# A minibinder against diaminopropionate ammonia-lyase

A methionine on a helix near the C terminus marks this site on diaminopropionate ammonia-lyase from Pseudomonadota, offering a hydrophobic side chain among acidic neighbours. A 68-residue minibinder lays its β-strands against it.

Target sequence: MSSSEVFNWKLSDYIFNKNYNFNRQKILDVCGEETIDDANKVISGWENYKPTPLLNFEKLSKTLKLKNIFYKDESQRFHLKSFKALGGAYAVEKVTKGNKDITISTATAGNHGRSVAWGSQRLGLNCKIFISEYVSEARAVEMRKLDADVIRVKGNYEKSLEACINESKANGWKIVQDVAWENYETVPKLTMAGYSMMIKEISTQTDQYITHVFLQAGVGGMASGAIAGIAKYFKRIPKIIIVEPENADCVLKSIDKGTLQKVDIKKESIMGGMSCGEVSLVPWKILKESVNCCTSVPDDNVAKTVAMLNNKYFCNEIIIGGECSTPGIISLISTCENNVVKKKLEINEKSNILIIGCEGDADEELYMNLLSKGSNQLSK

Starting binder: MEYLLWDKEAGRLYIFARLEDLRRFVRERFPGTREELIEDKERYTLHYIYRNGESILVMLIRPPDYFQ

Predicted structure:
Amino acid sequence: MSSSEVFNWKLSDYIFNKNYNFNRQKILDVCGEETIDDANKVISGWENYKPTPLLNFEKLSKTLKLKNIFYKDESQRFHLKSFKALGGAYAVEKVTKGNKDITISTATAGNHGRSVAWGSQRLGLNCKIFISEYVSEARAVEMRKLDADVIRVKGNYEKSLEACINESKANGWKIVQDVAWENYETVPKLTMAGYSMMIKEISTQTDQYITHVFLQAGVGGMASGAIAGIAKYFKRIPKIIIVEPENADCVLKSIDKGTLQKVDIKKESIMGGMSCGEVSLVPWKILKESVNCCTSVPDDNVAKTVAMLNNKYFCNEIIIGGECSTPGIISLISTCENNVVKKKLEINEKSNILIIGCEGDADEELYMNLLSKGSNQLSK
Amino acid sequence: MEYLLWDKEAGRLYIFARLEDLRRFVRERFPGTREELIEDKERYTLHYIYRNGESILVMLIRPPDYFQ
């Protein structure tokens, strides 16, 4: 099928980075190259560790007239269905340093919390997870199955984080959070080093020159961790394209200005893990000069893309890709419909594209609804 | 009204017009499972669980305001 006839998908915005200067050593220094090496050694030694699949979207590459489209399927990352397992669990191991008397704490409603709970469970550590009163009981049950003590806090996420910080100070608990604040940068750097494992795995799963990488971003943690991996493990540097929701495009705005910009989110994206108004300080140190292009995309195509993944539109495999696994695909398709962007990025029949499928059906209710809605859209 | 059943092991979504059809389908196709209702505030989720505790199917049952 033709992208112009079947999809008619458009980028909401795009910019090219006037300050682009990819410097491997400068990038590696942000997390510390030793830390990236340690993450590889530690994570690859975990019980039941195996690389997640690197799939080839043969049907989509034929339709778009590209050489290959590789999809890194993080829905199969341990039994947690998210790349976040690489970061949170690694950070837990590093902050405890073998001390089983340490209590781990975090505030979350999402995949980071499951990663911290699982990482604590595998090391036999006490784990305290603070959730807002609005977090589903199903998510609380999942965390308790990982032996975490789930503490429900009256109020929103901000209140749960405040309680987490206050209780952790009072009790001497070690906070493992994936967002940086004043004097709290070490743990976010550890999570980014963990995420670089995705690229280590890819570098051994294909001998192809990856020419373009599409990286979705919320606060920038995954994208920056992947870029650190590219700096460490790829022999040739690809063009790097950031993808964000149109309503939450803080990386795009910041790179366009050359300085951090806050975005006031008027309407939350259905891609909730990416609906972020501020780039985290540590990721910014990498993203600022390391990305070629930033794009933003509307929510409109998320459900259809979830269904296309499941219904074998891109390859002969059933793929369970959650809402945040879709933006790289949407941006690629939209870019192929934009002759200016496509030509400037040099996307053509020789291109080998890399897309990160960062999550699966971890939010079962949302996933079921998106798959149903998207399947209905495809049958029309 | 639609009732959604997610077979997470097979990666397959089933859609039913009536809950009784969904329950009959599960009894016929997955006879080793038991139904477990999980309440979450104003939402309900049916899980279908084998004796070993493995849950392989999930269906959402919402409060009456979605039974129009």
């Amino acid at each position: 099928m033709s992208s112009s006839e079947v999809f008619n998908w458009k980028l909401s915005d795009y910019i090219f980075n006037k300050n682009y200067n990819f410097n491997r050593q400068k990038i590696l220094d942000v997390c510390g190259e030793e830390t990236i090496d340690d993450a590889n050694k530690v994570i690859s030694g975990w019980e039941n560790y195996k690389p997640t699949p690197l799939l080839n979207f043969e049907k989509l590459s034929k339709t778009l007239k590209l050489k290959n489209i590789f999809y890194k399927d993080e829905s199969q990352r341990f039994h947690l269905k998210s790349f976040k397992a690489l970061g949170g669990a690694y950070a837990v191991e590093k902050v405890t340093k073998g001390n089983k008397d340490i209590t781990i704490s975090t505030a979350t409603a999402g995949n980071h919390g499951r990663s911290v709970a699982w990482g604590s469970q595998r090391l036999g550590l006490n784990c305290k997870i603070f959730i807002s009163e609005y977090v589903s009981e199903a998510r609380a049950v999942e965390m308790r199955k990982l032996d975490a003590d789930v503490i429900r806090v009256k109020g929103n996420y901000e209140k749960s984080l405040e309680a987490c910080i206050n209780e952790s100070k009072a009790n001497g608990w070690k906070i493992v959070q994936d967002v940086a604040w004043e004097n709290y940068e070490t743990v976010p750097k550890l999570t980014m080093a963990g995420y670089s494992m995705m690229i280590k795995e890819i570098s051994t799963q294909t001998d192809q020159y990856i020419t373009h990488v599409f990286l979705q971003a919320g606060v920038g943690g995954m994208a920056s961790g992947a870029i650190a991996g590219i700096a460490k493990y790829f022999k040739r540097i690809p063009k790097i394209i950031i993808v964000e929701p149109e309503n939450a495009d803080c990386v795009l705005k910041s790179i366009d200005k050359g300085t951090l910009q806050k975005v006031d989110i008027k309407k939350e994206s259905i891609m909730g893990g990416m609906s972020c108004g501020e780039v985290s300080l540590v990721p910014w140190k990498i993203l600022k000069e390391s990305v070629n292009c930033c794009t933003s995309v509307p929510d409109d195509n998320v459900a259809k893309t979830v269904a296309m993944l499941n219904n074998k539109y891109f390859c002969n495999e059933i793929i369970i890709g959650g809402e945040c696994s879709t933006p790289g695909i949407i941006s690629l398709i939209s870019t192929c419909e934009n002759n200016v962007v496509k030509k400037k990025l040099e996307i053509n029949e020789k291109s080998n594209i890399l897309i990160i499928g960062c999550e699966g059906d971890a939010d079962e209710e949302l996933y079921m609804n998106l798959l149903s809605k998207g399947s209905n859209q495809l049958s029309k | 009204m639609e009732y959604l059943l997610w077979d997470k092991e097979a990666g397959r979504l089933y859609i039913f017009a009536r809950l009784e059809d969904l329950r009959r389908f599960v009894r016929e196709r997955f006879p080793g499972t038991r139904e477990e209702l999980i309440e979450d505030k104003e939402r309900y989720t049916l899980h279908y669980i084998y004796r070993n505790g493995e849950s392989i199917l999930v269906m959402l049952i919402r409060p009456p305001d979605y039974f129009q």

The methionine is M368, and binder residues L4, W6, V58 and L60 surround it at the start, while K8 and R43 form salt bridges to target E364 and E365. All structures and binding outcomes here come from computation, and none has been measured. Each design is compared with its parent, the best design up to that point.

## The binder's sheet and first turn

We begin with L4T in strand 1, where the leucine rests against target M368 and S372. Predicted affinity is much higher, and this design becomes the parent. The threonine only grazes M368, but the binder shifts: its D40 leaves target S136 and E137, its E39 takes over S136 and the hydrogen bond to the E137 backbone, and its I38 meets A138. The gain probably owes more to this repositioning than to the threonine's own contact.

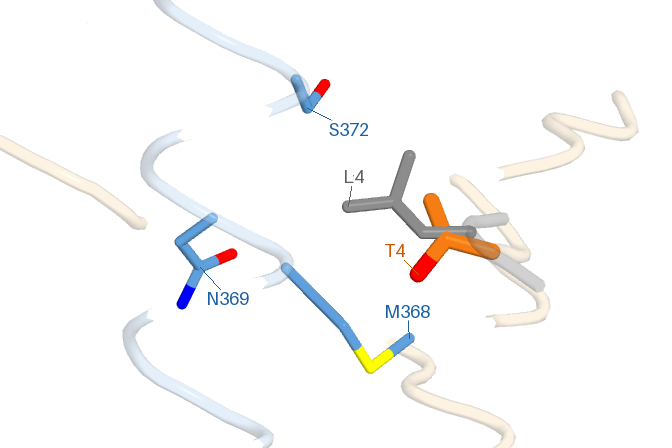
L4T beside target M368, N369 and S372, with the old side chain gray, the new one orange and target residues blue. In every panel, a dashed line is a polar contact in that particular model; the description keeps to bonds found in a majority of the models.

S55A changes a strand 5 serine that has no lasting contact with the target. It is predicted to strengthen binding and is kept. Alanine makes no stable contact either, so the interface does not explain the gain.

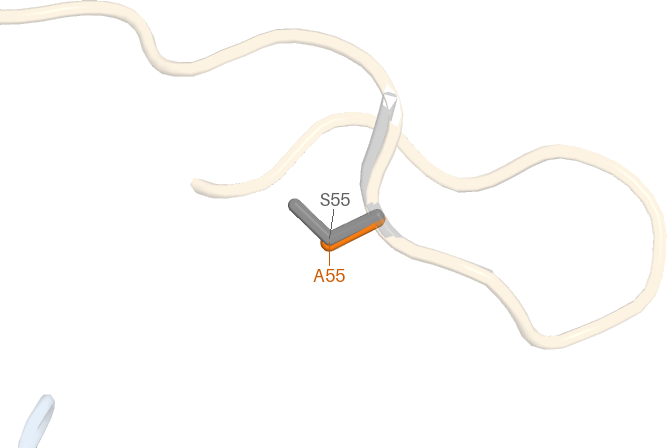
S55A, with no target residue near enough to draw.

G11K adds a side chain in strand 2, where the glycine backbone hydrogen-bonds to target N310. The design is predicted to bind far more weakly and is dropped. The hydrogen bond survives, and the lysine even reaches target I318 and I320. Perhaps the backbone beside the turn needs glycine's flexibility, or the charge sits poorly against two isoleucines.

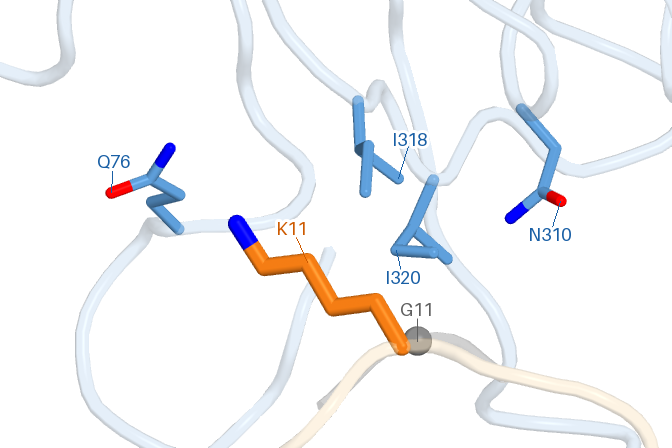
G11K with target Q76, N310, I318 and I320.

In strand 4, L46I replaces a leucine lying against target E365. Predicted affinity is much lower, so leucine stays. Isoleucine touches the same glutamate, leaving no evident cause in the contacts, though branching nearer the backbone may fit less well.

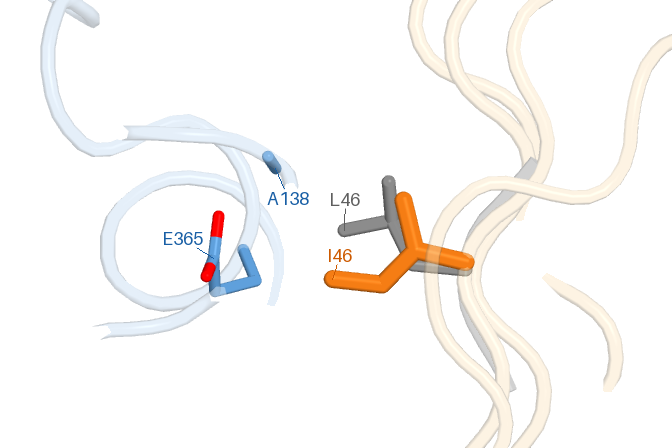
L46I with target A138 and E365.

T4L/A10G/T45S alters three lightly engaged binder residues: T4 grazes target M368, A10 in the turn brushes I318, and T45 in strand 4 has no regular partner. This design is predicted to bind more tightly and becomes the parent. The restored leucine settles on M368, G10 still brushes I318, S45 remains uninvolved, and binder R62 gains a hydrogen bond to target S372. No one substitution can take the credit, but threonine at position 4 is evidently dispensable in this setting.

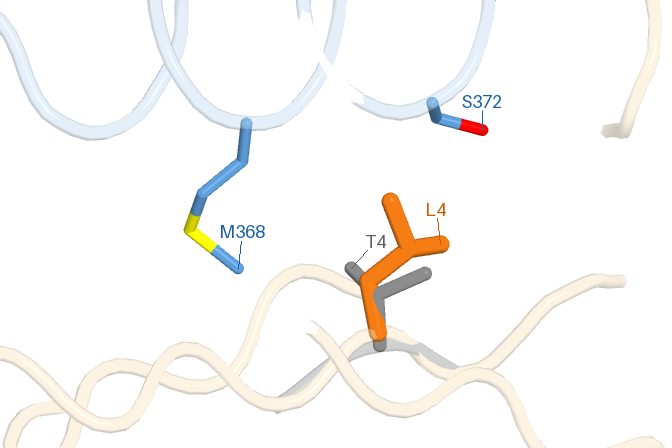
T4L with target M368 and S372.

## Strand 5 and the leucines around M368

E54I removes a charge from strand 5, at a position without a persistent target contact. Predicted affinity is essentially unchanged, and the parent is retained. Isoleucine finds no partner either. Binder L4 and L60 lose their contacts with target M368 and E365, respectively, at no apparent net cost.

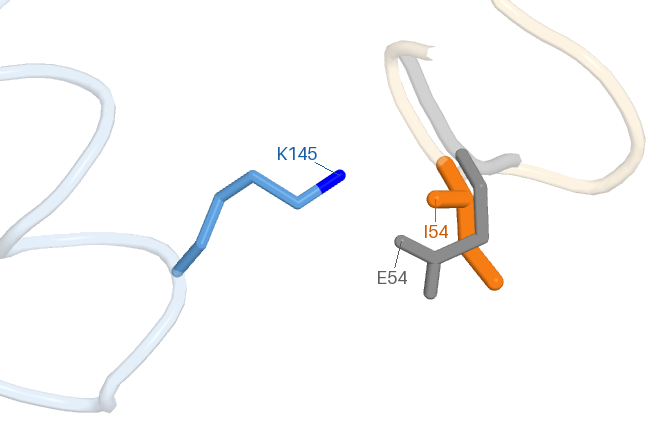
E54I with target K145.

Further along the strand, L60V shortens a leucine that spans target E365 and M368. It is predicted to weaken binding and is not kept. Valine reaches only M368, and F67 in the binder's tail loses target I270, L366 and L370. Leucine's length may help seat both sheet and tail.

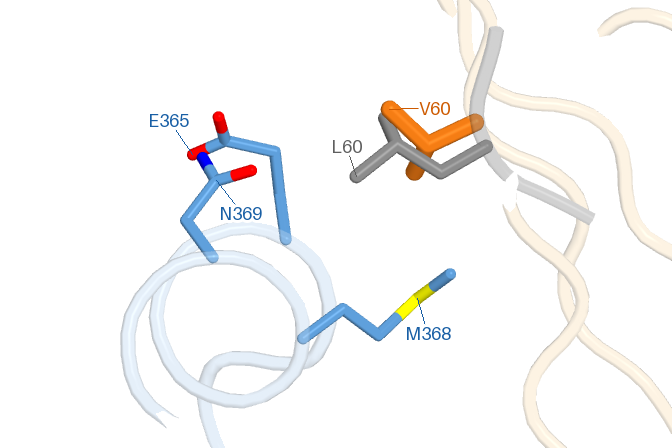
L60V with target E365, M368 and N369.

L4S puts a small polar residue in place of the strand 1 leucine on target M368. Predicted affinity is lower, and the parent stands. Serine hardly reaches M368, and binder F67 loses target I270. Threonine gave up similar packing, but in an earlier parent and with a shift that brought new contacts; serine seems to get no such compensation.

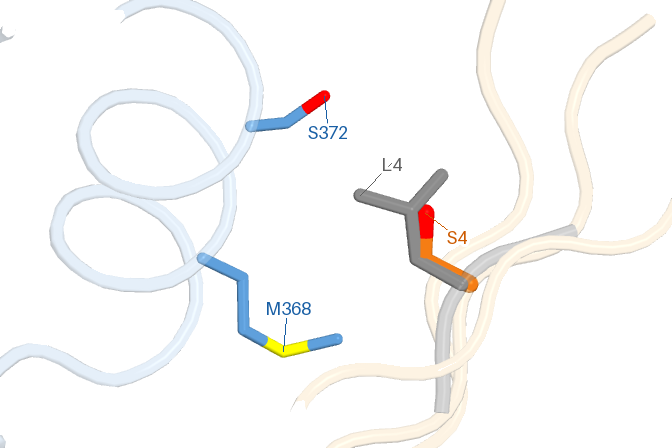
L4S with target M368 and S372.

In strand 2, L13V trims a side chain covering target M368, L371 and S372. The design is predicted to bind much more weakly and is set aside. Valine retains only L371. Binder W6 also loses its hydrogen bond to target D361, and I38 and E39 lose their packing against A138 and S136, suggesting that the shorter residue unsettles the wider interface.

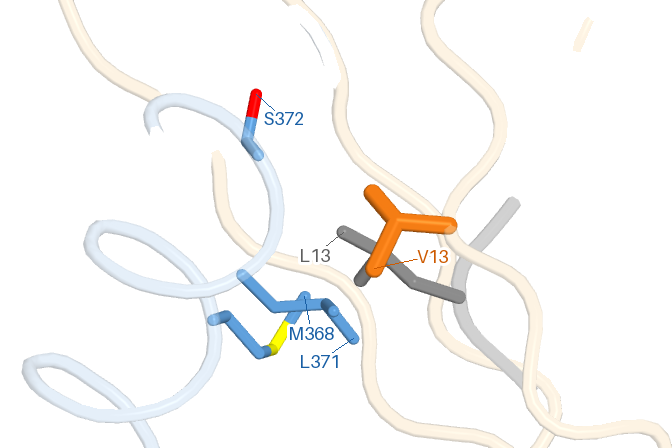
L13V with target M368, L371 and S372.

## Strand 3 and the tail

E39P replaces the binder glutamate that lies against target S136 and E137 and hydrogen-bonds to the backbone of E137 and A138. The substitution is predicted to weaken binding greatly, so E39 remains. Proline just skims E137, and binder F67 loses target I270; new hydrogen bonds from binder Y44 and Y50 to target E365 and K145 do not make up the difference. A carboxylate suits the free backbone NH groups at the start of a helix, and E39 probably caps this one. Proline cannot do so and may also distort the strand.

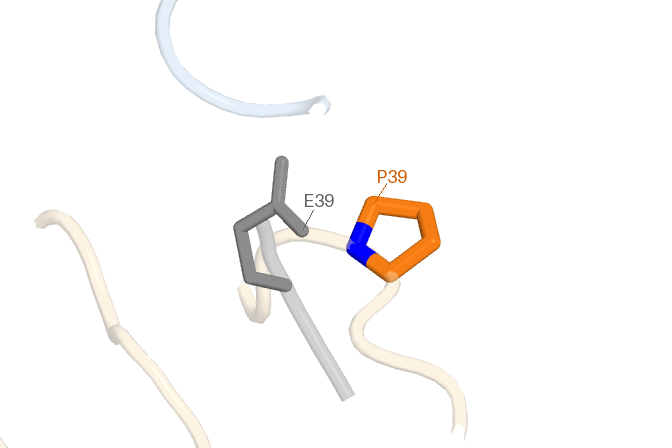
E39P, with the old binder overlaid on the new pose and no target residue near enough to draw.

L4V/I38R/F67L changes three separate contacts: binder L4 on target M368, I38 on A138, and F67 across I270, L366, N369, L370 and K373. Predicted affinity is far lower, and none is carried forward. Valine still meets M368, but R38 brings a positive charge near target K145, and L67 misses I270 and L366. Binder K8 gains a salt bridge to target D361, while W6, L13 and E39 each lose an interaction. Repulsion and the missing ring are both plausible causes, and this design cannot separate them.

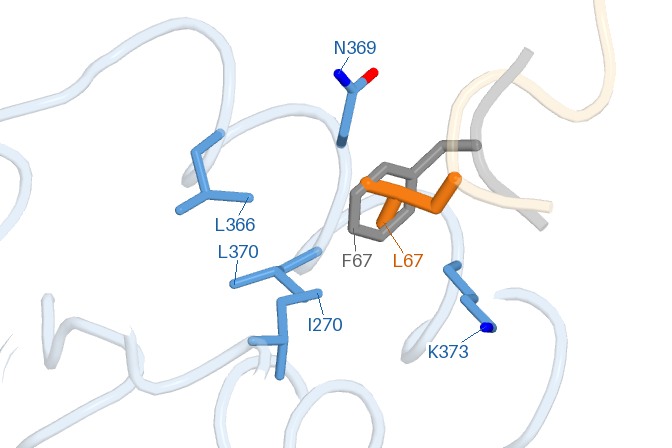
F67L with target I270, L366, N369, L370 and K373.

## Along the target's C-terminal helix

Next comes W6F/G10L/Y48L. Binder W6 nestles against target I320, D361, Y367, M368 and L371 and hydrogen-bonds to D361; G10 brushes I318; and Y48 both leans on and hydrogen-bonds to E364. The design is predicted to bind far more weakly and is discarded. F6 keeps the same neighbours without the hydrogen bond, L10 still only brushes I318, and L48 scarcely reaches target V141 and E364. Binder I38 gains V141, but L4, E39 and L60 each lose an interaction. Removing two donors to acidic residues may be costly, as may losing glycine from the turn.

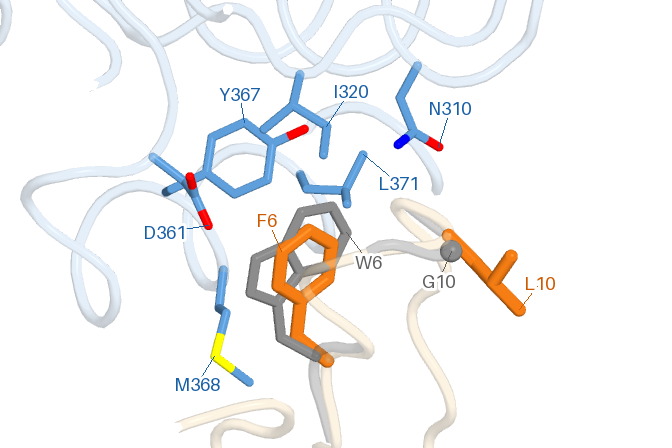
W6F and G10L with target N310, I320, D361, Y367, M368 and L371.

R62Y exchanges the strand 5 arginine that hydrogen-bonds to target N369 and S372. It is predicted to weaken binding sharply, and arginine stays. Tyrosine bonds to E365 and N369, and binder Y66 also bonds to N369, yet L4 loses target M368 and F67 loses I270 and L366. The rigid ring may win its polar contacts at the expense of hydrophobic packing.

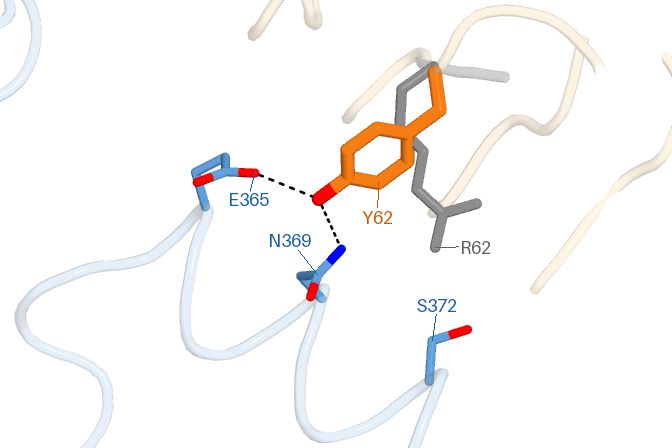
R62Y with target E365, N369 and S372.

L13V/V58L/L60H changes three binder residues that all touch target M368, with L13 also on L371 and S372, V58 on E364 and L60 on E365. Predicted affinity is much lower, and the parent is kept. The binder cannot be placed reliably, so its new contacts are unknown. L13V was already damaging alone, and the share of the other two cannot be judged.

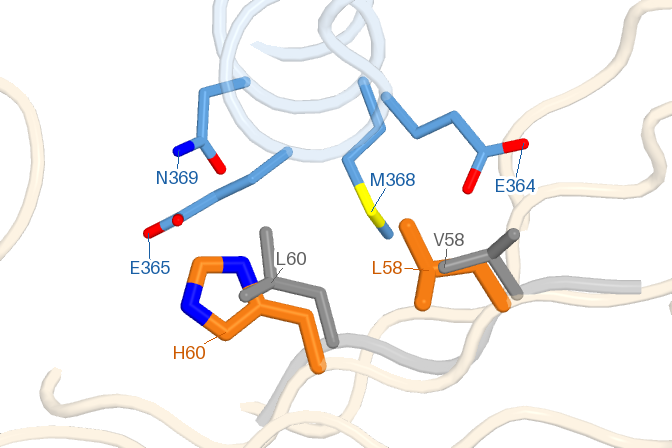
L60H and V58L with target E364, E365, M368 and N369.

## The interface as a whole

The best design is A10G/T45S/S55A, with position 4 back to its original leucine. It is predicted to bind much more tightly than the starting binder, in a confidently modelled pose, although none of the three changed residues makes substantial target contact.

Final binder: MEYLLWDKEGGRLYIFARLEDLRRFVRERFPGTREELIEDKERYSLHYIYRNGEAILVMLIRPPDYFQ

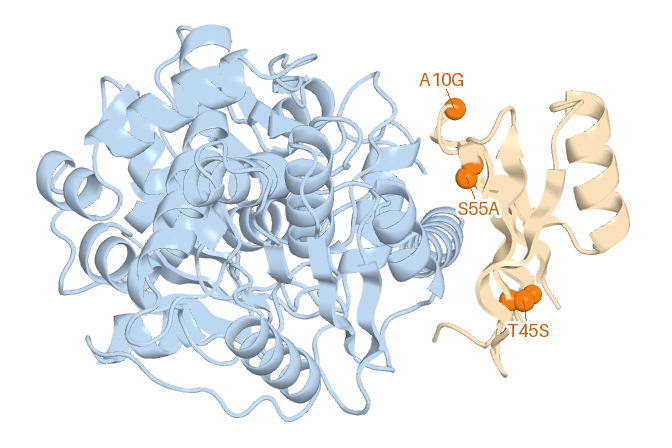
The final complex, with the target pale blue, the binder pale orange and side chains that differ from the start as orange spheres.

The predictions favor a hydrophobic cover for target M368, built from binder W6, V58 and the full reach of leucine at 13 and 60, with the preference at position 4 depending on context. Around it they favor hydrogen-bond donors: W6 to target D361, Y48 to E364, and R62 to N369 and S372. On the flanks, binder E39 meets the backbone of target E137 and A138, and F67 covers the patch around I270 and L366. The case for W6, Y48, V58 and F67 is less direct, since each was changed only in combination.

They also favor keeping glycine at binder position 11 and leucine at 46. The things to avoid are valine at 13 or 60, serine at 4, proline at 39, tyrosine at 62 and, more tentatively, a positive charge facing target K145.